# Side-chain changes in a nanobody against a bacterial DUF3764 protein

The target is a bacterial DUF3764 domain-containing protein, possibly represented here by a single domain. Its site comprises the helical residues Met30, Gln33, Met34, Val61, Asp64, Val65, Glu70, Thr71 and Val74, and the loop residues Gly35, Pro58, Glu59, Asn60 and Asn68.

Target sequence: MTETTVLDFRLSNSFEEYRDHMNAPEQQAMFAQMGVSTFYIGVCKDDPTRATVMFQGPENVLHDVFINPETKPVVEASGHVYDGTVITRWLA

Starting nanobody (VHH) sequence: QVQLQESGGGLVQAGGSLRLSCAASGTLADYNILGWYRQAPGKEREFVATIFSSGYAKYADSVKGRFTISRDNAKNTVYLQMNSLKPEDTAVYYCAVLDFNGFKPKYWGQGTQVTVSS

All complexes are modeled, and every binding outcome is a prediction rather than a measurement. Residues are numbered sequentially along each chain, not by an antibody scheme. Each mutant is built from, and compared with, the best design so far, called the reference. The initial reference is the starting nanobody, which has no reliable placement on the target.

## Tyrosine 56 to phenylalanine

Changing the binder's tyrosine 56 to phenylalanine in CDR2 is disfavored by the calculation. The ring stays and the hydroxyl goes, but neither design docks reliably, so contacts cannot explain the result.

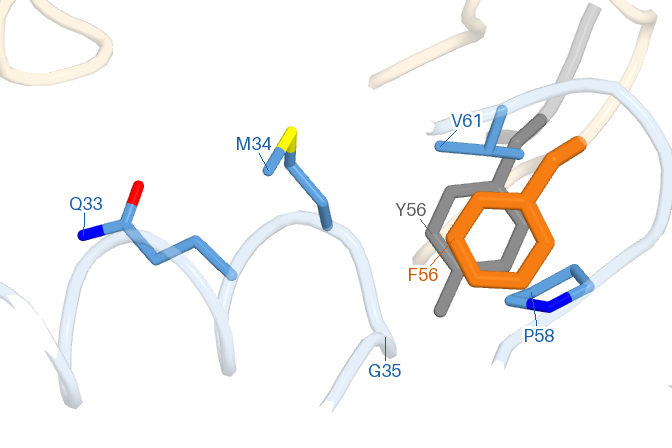
Tyrosine 56 to phenylalanine near target Gln33, Met34, Gly35, Pro58 and Val61, with the old side chain gray, the new one orange and target residues blue. These views use one predicted model apiece and draw its polar contacts as dashes; the text goes by what most predictions agree on, which may be fewer bonds.

## Tyrosine 56 to lysine

With tyrosine 56 changed to lysine, the mutant comes out behind in the prediction. A flexible, positive side chain replaces the ring, and the placement remains too uncertain to interpret. Tyr56 stays.

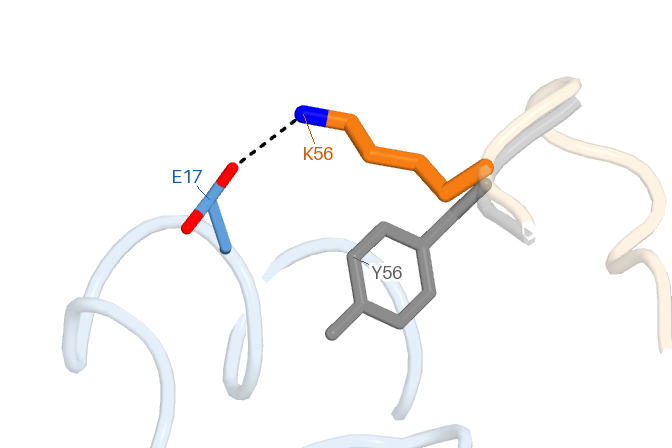
Tyrosine 56 to lysine beside target Glu17, with the old binder overlaid on the new pose.

## Alanine 29 to leucine

Alanine 29 to leucine, in CDR1, is strongly favored by the calculation. The binder now takes up a defined position, although Leu29 makes no consistent contact with the target. The larger hydrophobic side chain may act indirectly by supporting the loop's shape. This mutant becomes the reference.

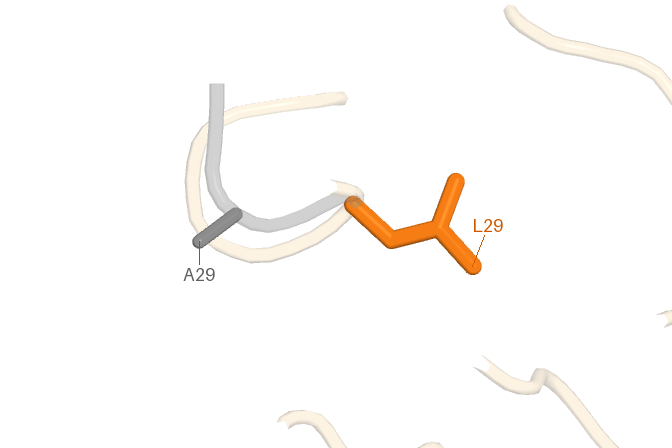
Alanine 29 to leucine, with the old binder overlaid on the new pose and no target residue close enough to draw.

## Leucine 34 to methionine and asparagine 101 to aspartate

Together, leucine 34 to methionine in CDR1 and asparagine 101 to aspartate in CDR3 come out ahead in the prediction. Binder residue 34 has no stable target contact in either form, while residue 101 rests against target Val74 both as an amide and as a similarly sized acid. These unchanged contacts do not explain the gain, and neither change can be credited alone. Both are carried forward.

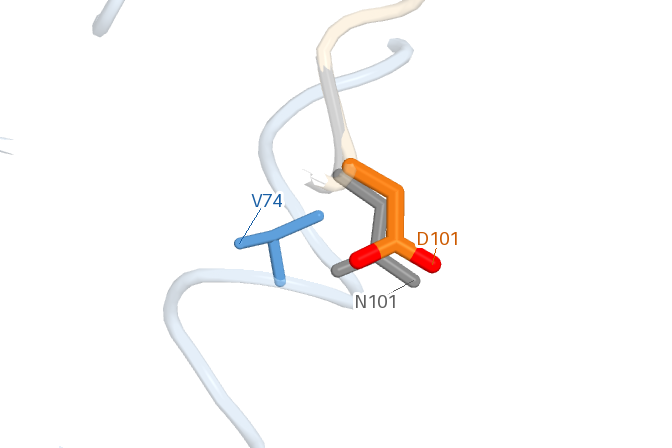
Asparagine 101 to aspartate beside target Val74.

## Aspartate 30 to glutamate

The calculation favors aspartate 30 to glutamate, which lengthens a CDR1 side chain while keeping its charge. Asp30 forms a backbone hydrogen bond with target Asn68, whereas Glu30 has no persistent target contact, so the contacts leave the improvement unexplained. Glu30 joins the reference.

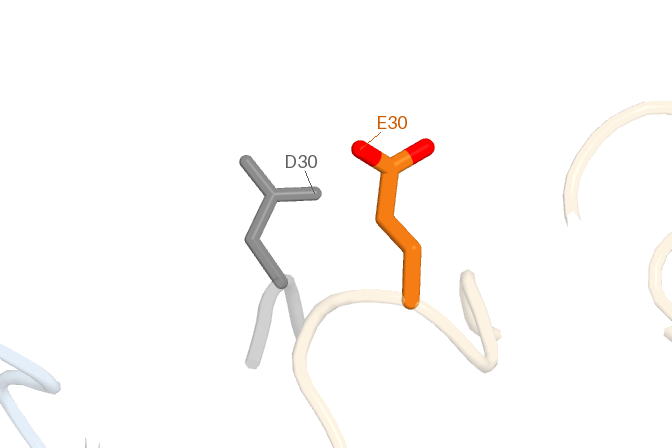
Aspartate 30 to glutamate, with the old binder overlaid on the new pose and no target residue within drawing range.

## Phenylalanine 52 to glutamine and glycine 102 to histidine

The pairing of phenylalanine 52 to glutamine in CDR2 with glycine 102 to histidine in CDR3 falls far behind in the prediction. In the reference, Phe52 lies against target Gln33, Met34, Val61 and Val65, and Gly102 forms a backbone hydrogen bond with Gln33. The mutant has no dependable docking position. A polar amide may suit this largely hydrophobic patch poorly, and histidine may crowd the loop, but their effects are not separated.

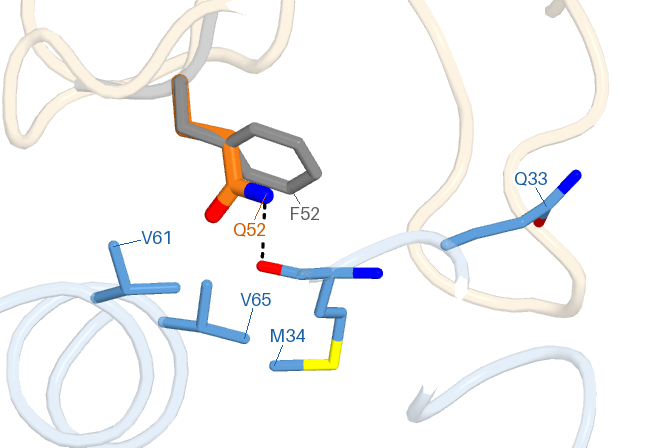
Phenylalanine 52 to glutamine among target Gln33, Met34, Val61 and Val65.

## Glycine 102 to alanine

Glycine 102 to alanine is disfavored by the calculation. The backbone hydrogen bond with target Gln33 gives way to glancing contact with Met30 and Gln33, and the binder's Asp101 leaves target Val74. Since even a methyl group has this effect, the loop probably needs glycine's small size or backbone freedom. The reference is unchanged.

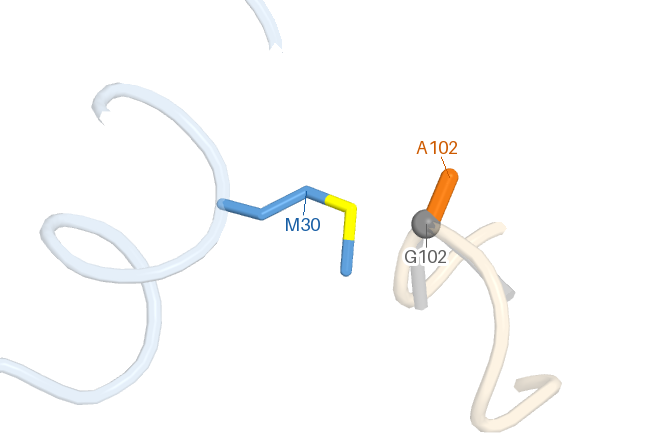
Glycine 102 to alanine beside target Met30.

## Serine 54 to isoleucine and tyrosine 56 to alanine

Changing serine 54 to isoleucine along with tyrosine 56 to alanine, both in CDR2, is strongly disfavored by the calculation. In the reference, Ser54 sits against target Asn60 and Val61, while Tyr56 covers Met34, Gly35, Pro58 and Val61. The mutant cannot be placed reliably. Added bulk at 54, loss of the ring at 56, or both could be responsible.

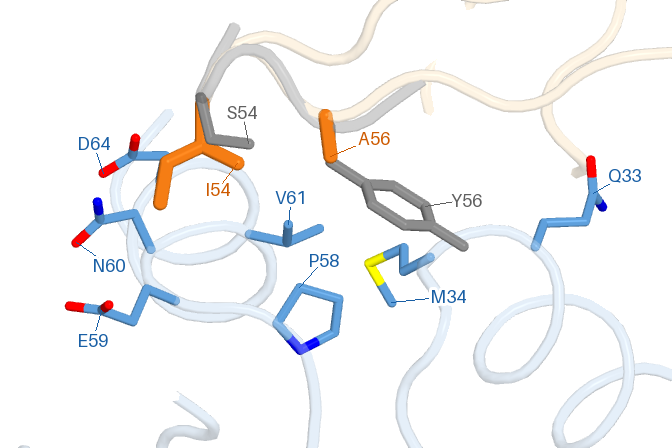
Serine 54 to isoleucine and tyrosine 56 to alanine, overlaid on the earlier design's pose near target Gln33, Met34, Pro58, Glu59, Asn60, Val61 and Asp64.

## Serine 54 to glycine and lysine 58 to phenylalanine

A mutant combining serine 54 to glycine with lysine 58 to phenylalanine comes out well behind in the prediction. These CDR2 changes remove the side chain that meets target Asn60 and Val61, and put a rigid ring in place of the flexible lysine lying against target Gln33. The binder's placement becomes uncertain, and the loss cannot be assigned to either change.

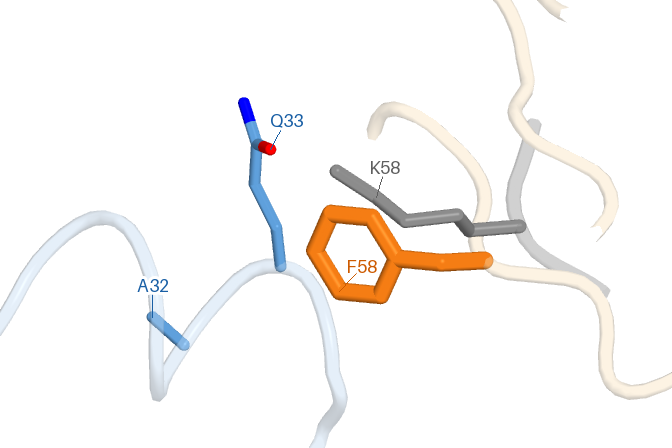
Lysine 58 to phenylalanine near target Ala32 and Gln33.

## Serine 53 to valine

The calculation strongly disfavors serine 53 to valine in CDR2. Ser53 only grazes target Asp64, whereas Val53 presses against it. The closer contact may be costly because a nonpolar group shields the carboxylate from water without offering a hydrogen bond. Ser53 is retained.

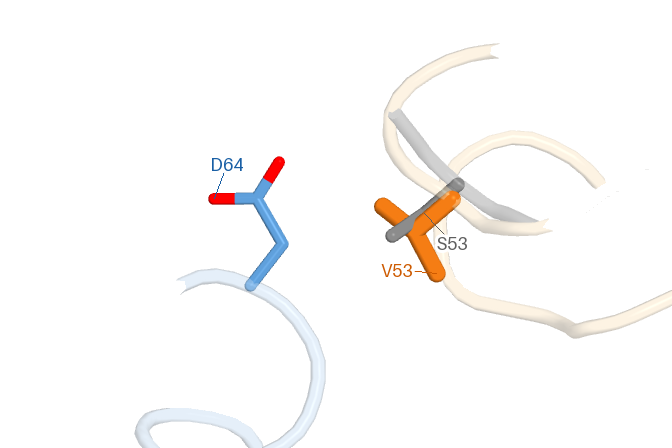
Serine 53 to valine beside target Asp64.

## Phenylalanine 100 to isoleucine

Phenylalanine 100 to isoleucine, in CDR3, comes out behind in the prediction. Like the ring, isoleucine contacts target Val65, Asn68 and Glu70. However, the binder's Gly102 loses its backbone hydrogen bond with target Gln33, and its Asp99 now lies near the similarly charged target Glu70. The branched side chain appears to keep the local contacts while shifting the surrounding loop.

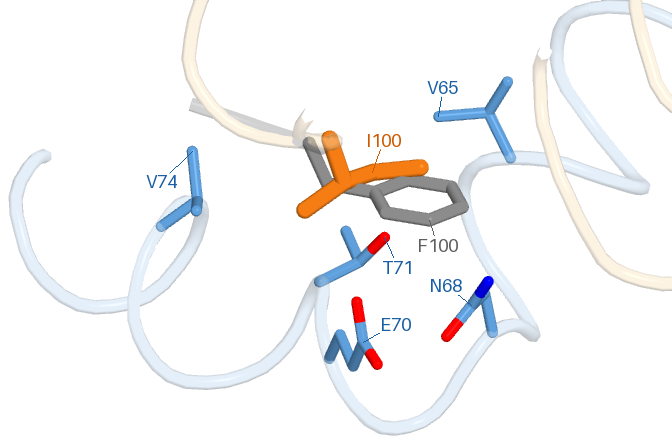
Phenylalanine 100 to isoleucine near target Val65, Asn68, Glu70, Thr71 and Val74.

## Tyrosine 56 to valine

Tyrosine 56 to valine is heavily disfavored by the calculation. The reference's ring spans target Met34, Gly35, Pro58 and Val61, and with valine the model no longer settles on a placement. Valine is probably too short to cover this surface. The earlier loss with phenylalanine hints that the hydroxyl also matters, although that comparison lacks a reliable complex.

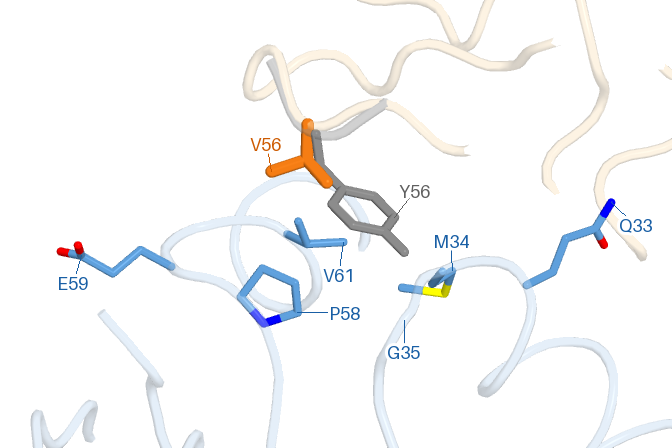
Tyrosine 56 to valine near target Gln33, Met34, Gly35, Pro58, Glu59 and Val61.

## Serine 54 to glutamine

On its own, serine 54 to glutamine leaves the binder far behind in the prediction. Gln54 does not maintain serine's contacts with target Asn60 and Val61, and the binder's Tyr56 loses touch with target Gly35. Polarity alone is evidently insufficient. A close fit for serine would also agree with the results for the paired changes containing isoleucine or glycine here.

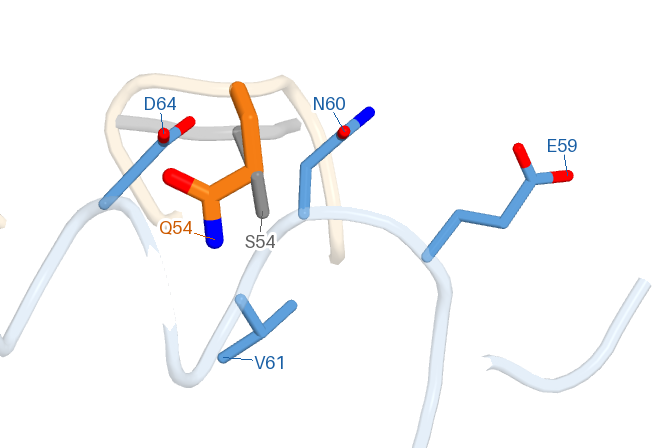
Serine 54 to glutamine near target Glu59, Asn60, Val61 and Asp64.

## Phenylalanine 100 to serine

For phenylalanine 100 to serine, the prediction puts the mutant far behind. The ring's packing against target Val65, Asn68 and Glu70 is replaced by faint contacts with Met30, Asn68, Glu70, Thr71 and Val74. The small polar side chain probably leaves this space underfilled.

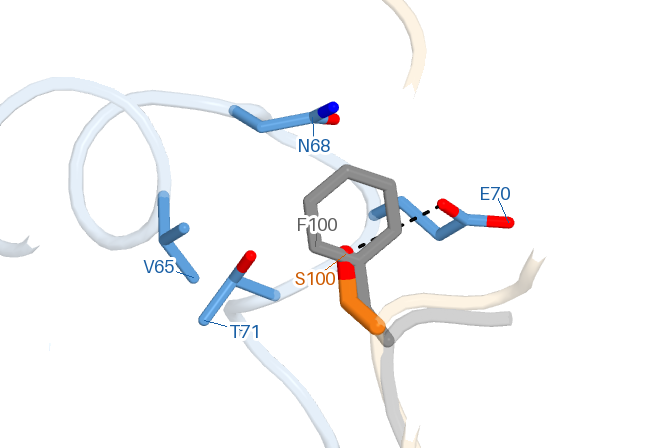
Phenylalanine 100 to serine near target Val65, Asn68, Glu70 and Thr71.

## Phenylalanine 100 to proline

Phenylalanine 100 to proline is sharply disfavored by the calculation. Proline keeps contact with target Glu70 but not Val65 or Asn68, and the binder's Gly102 loses its backbone hydrogen bond with target Gln33. Shorter reach and a constrained backbone may both contribute.

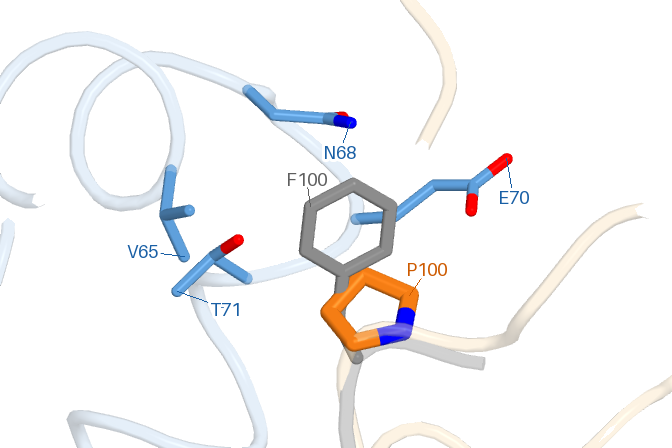
Phenylalanine 100 to proline near target Val65, Asn68, Glu70 and Thr71.

## Phenylalanine 100 to leucine

With phenylalanine 100 changed to leucine, the mutant comes out far behind in the prediction. Leucine meets target Asn68 and Glu70 but misses Val65. The binder's Phe52 also loses Val65, and its Tyr31 loses a backbone hydrogen bond with Asn68. Hydrophobicity alone therefore seems insufficient. Isoleucine, the only replacement here that keeps Val65, is the least disfavored, suggesting that this contact matters.

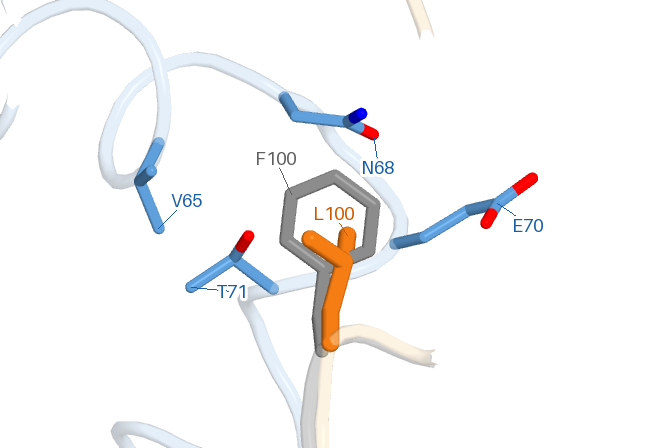
Phenylalanine 100 to leucine near target Val65, Asn68, Glu70 and Thr71.

## The resulting design and what the target favors

The best design carries alanine 29 to leucine, aspartate 30 to glutamate, leucine 34 to methionine and asparagine 101 to aspartate. It comes out far ahead of the start in the prediction, with a confidently modeled interface.

Final nanobody sequence: QVQLQESGGGLVQAGGSLRLSCAASGTLLEYNIMGWYRQAPGKEREFVATIFSSGYAKYADSVKGRFTISRDNAKNTVYLQMNSLKPEDTAVYYCAVLDFDGFKPKYWGQGTQVTVSS

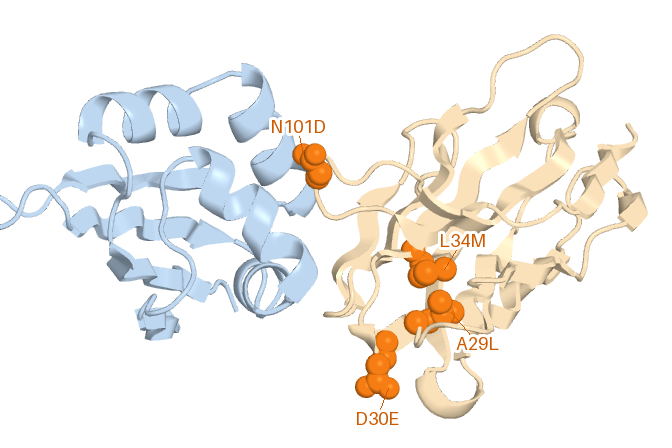
The whole final complex, with the target pale blue, the binder pale orange and side chains that differ from the start as orange spheres.

The predictions favor aromatic side chains over the target's largely hydrophobic surface. The binder's Phe52 and Tyr56 share target Met34 and Val61, and Phe100 reaches Val65, Asn68 and Glu70. Binder Phe103 lies against target Met30, Gln33 and Met34, though it is never varied. Between the rings, the calculation prefers serine at binder positions 53 and 54, and glycine at 102 for its backbone hydrogen bond with target Gln33.

Further modeled support comes from binder Tyr31 through a backbone hydrogen bond with target Asn68, Lys58 against Gln33, Asp101 against Val74, and a salt bridge from Lys106 to Glu70. None of these is shown to be necessary on its own. The favored Leu29 and Glu30 make no lasting target contact and probably help indirectly.

The predictions argue against replacing the rings at binder positions 56 and 100, enlarging positions 54 or 102, pressing a nonpolar group against target Asp64, or bringing an acidic residue close to target Glu70.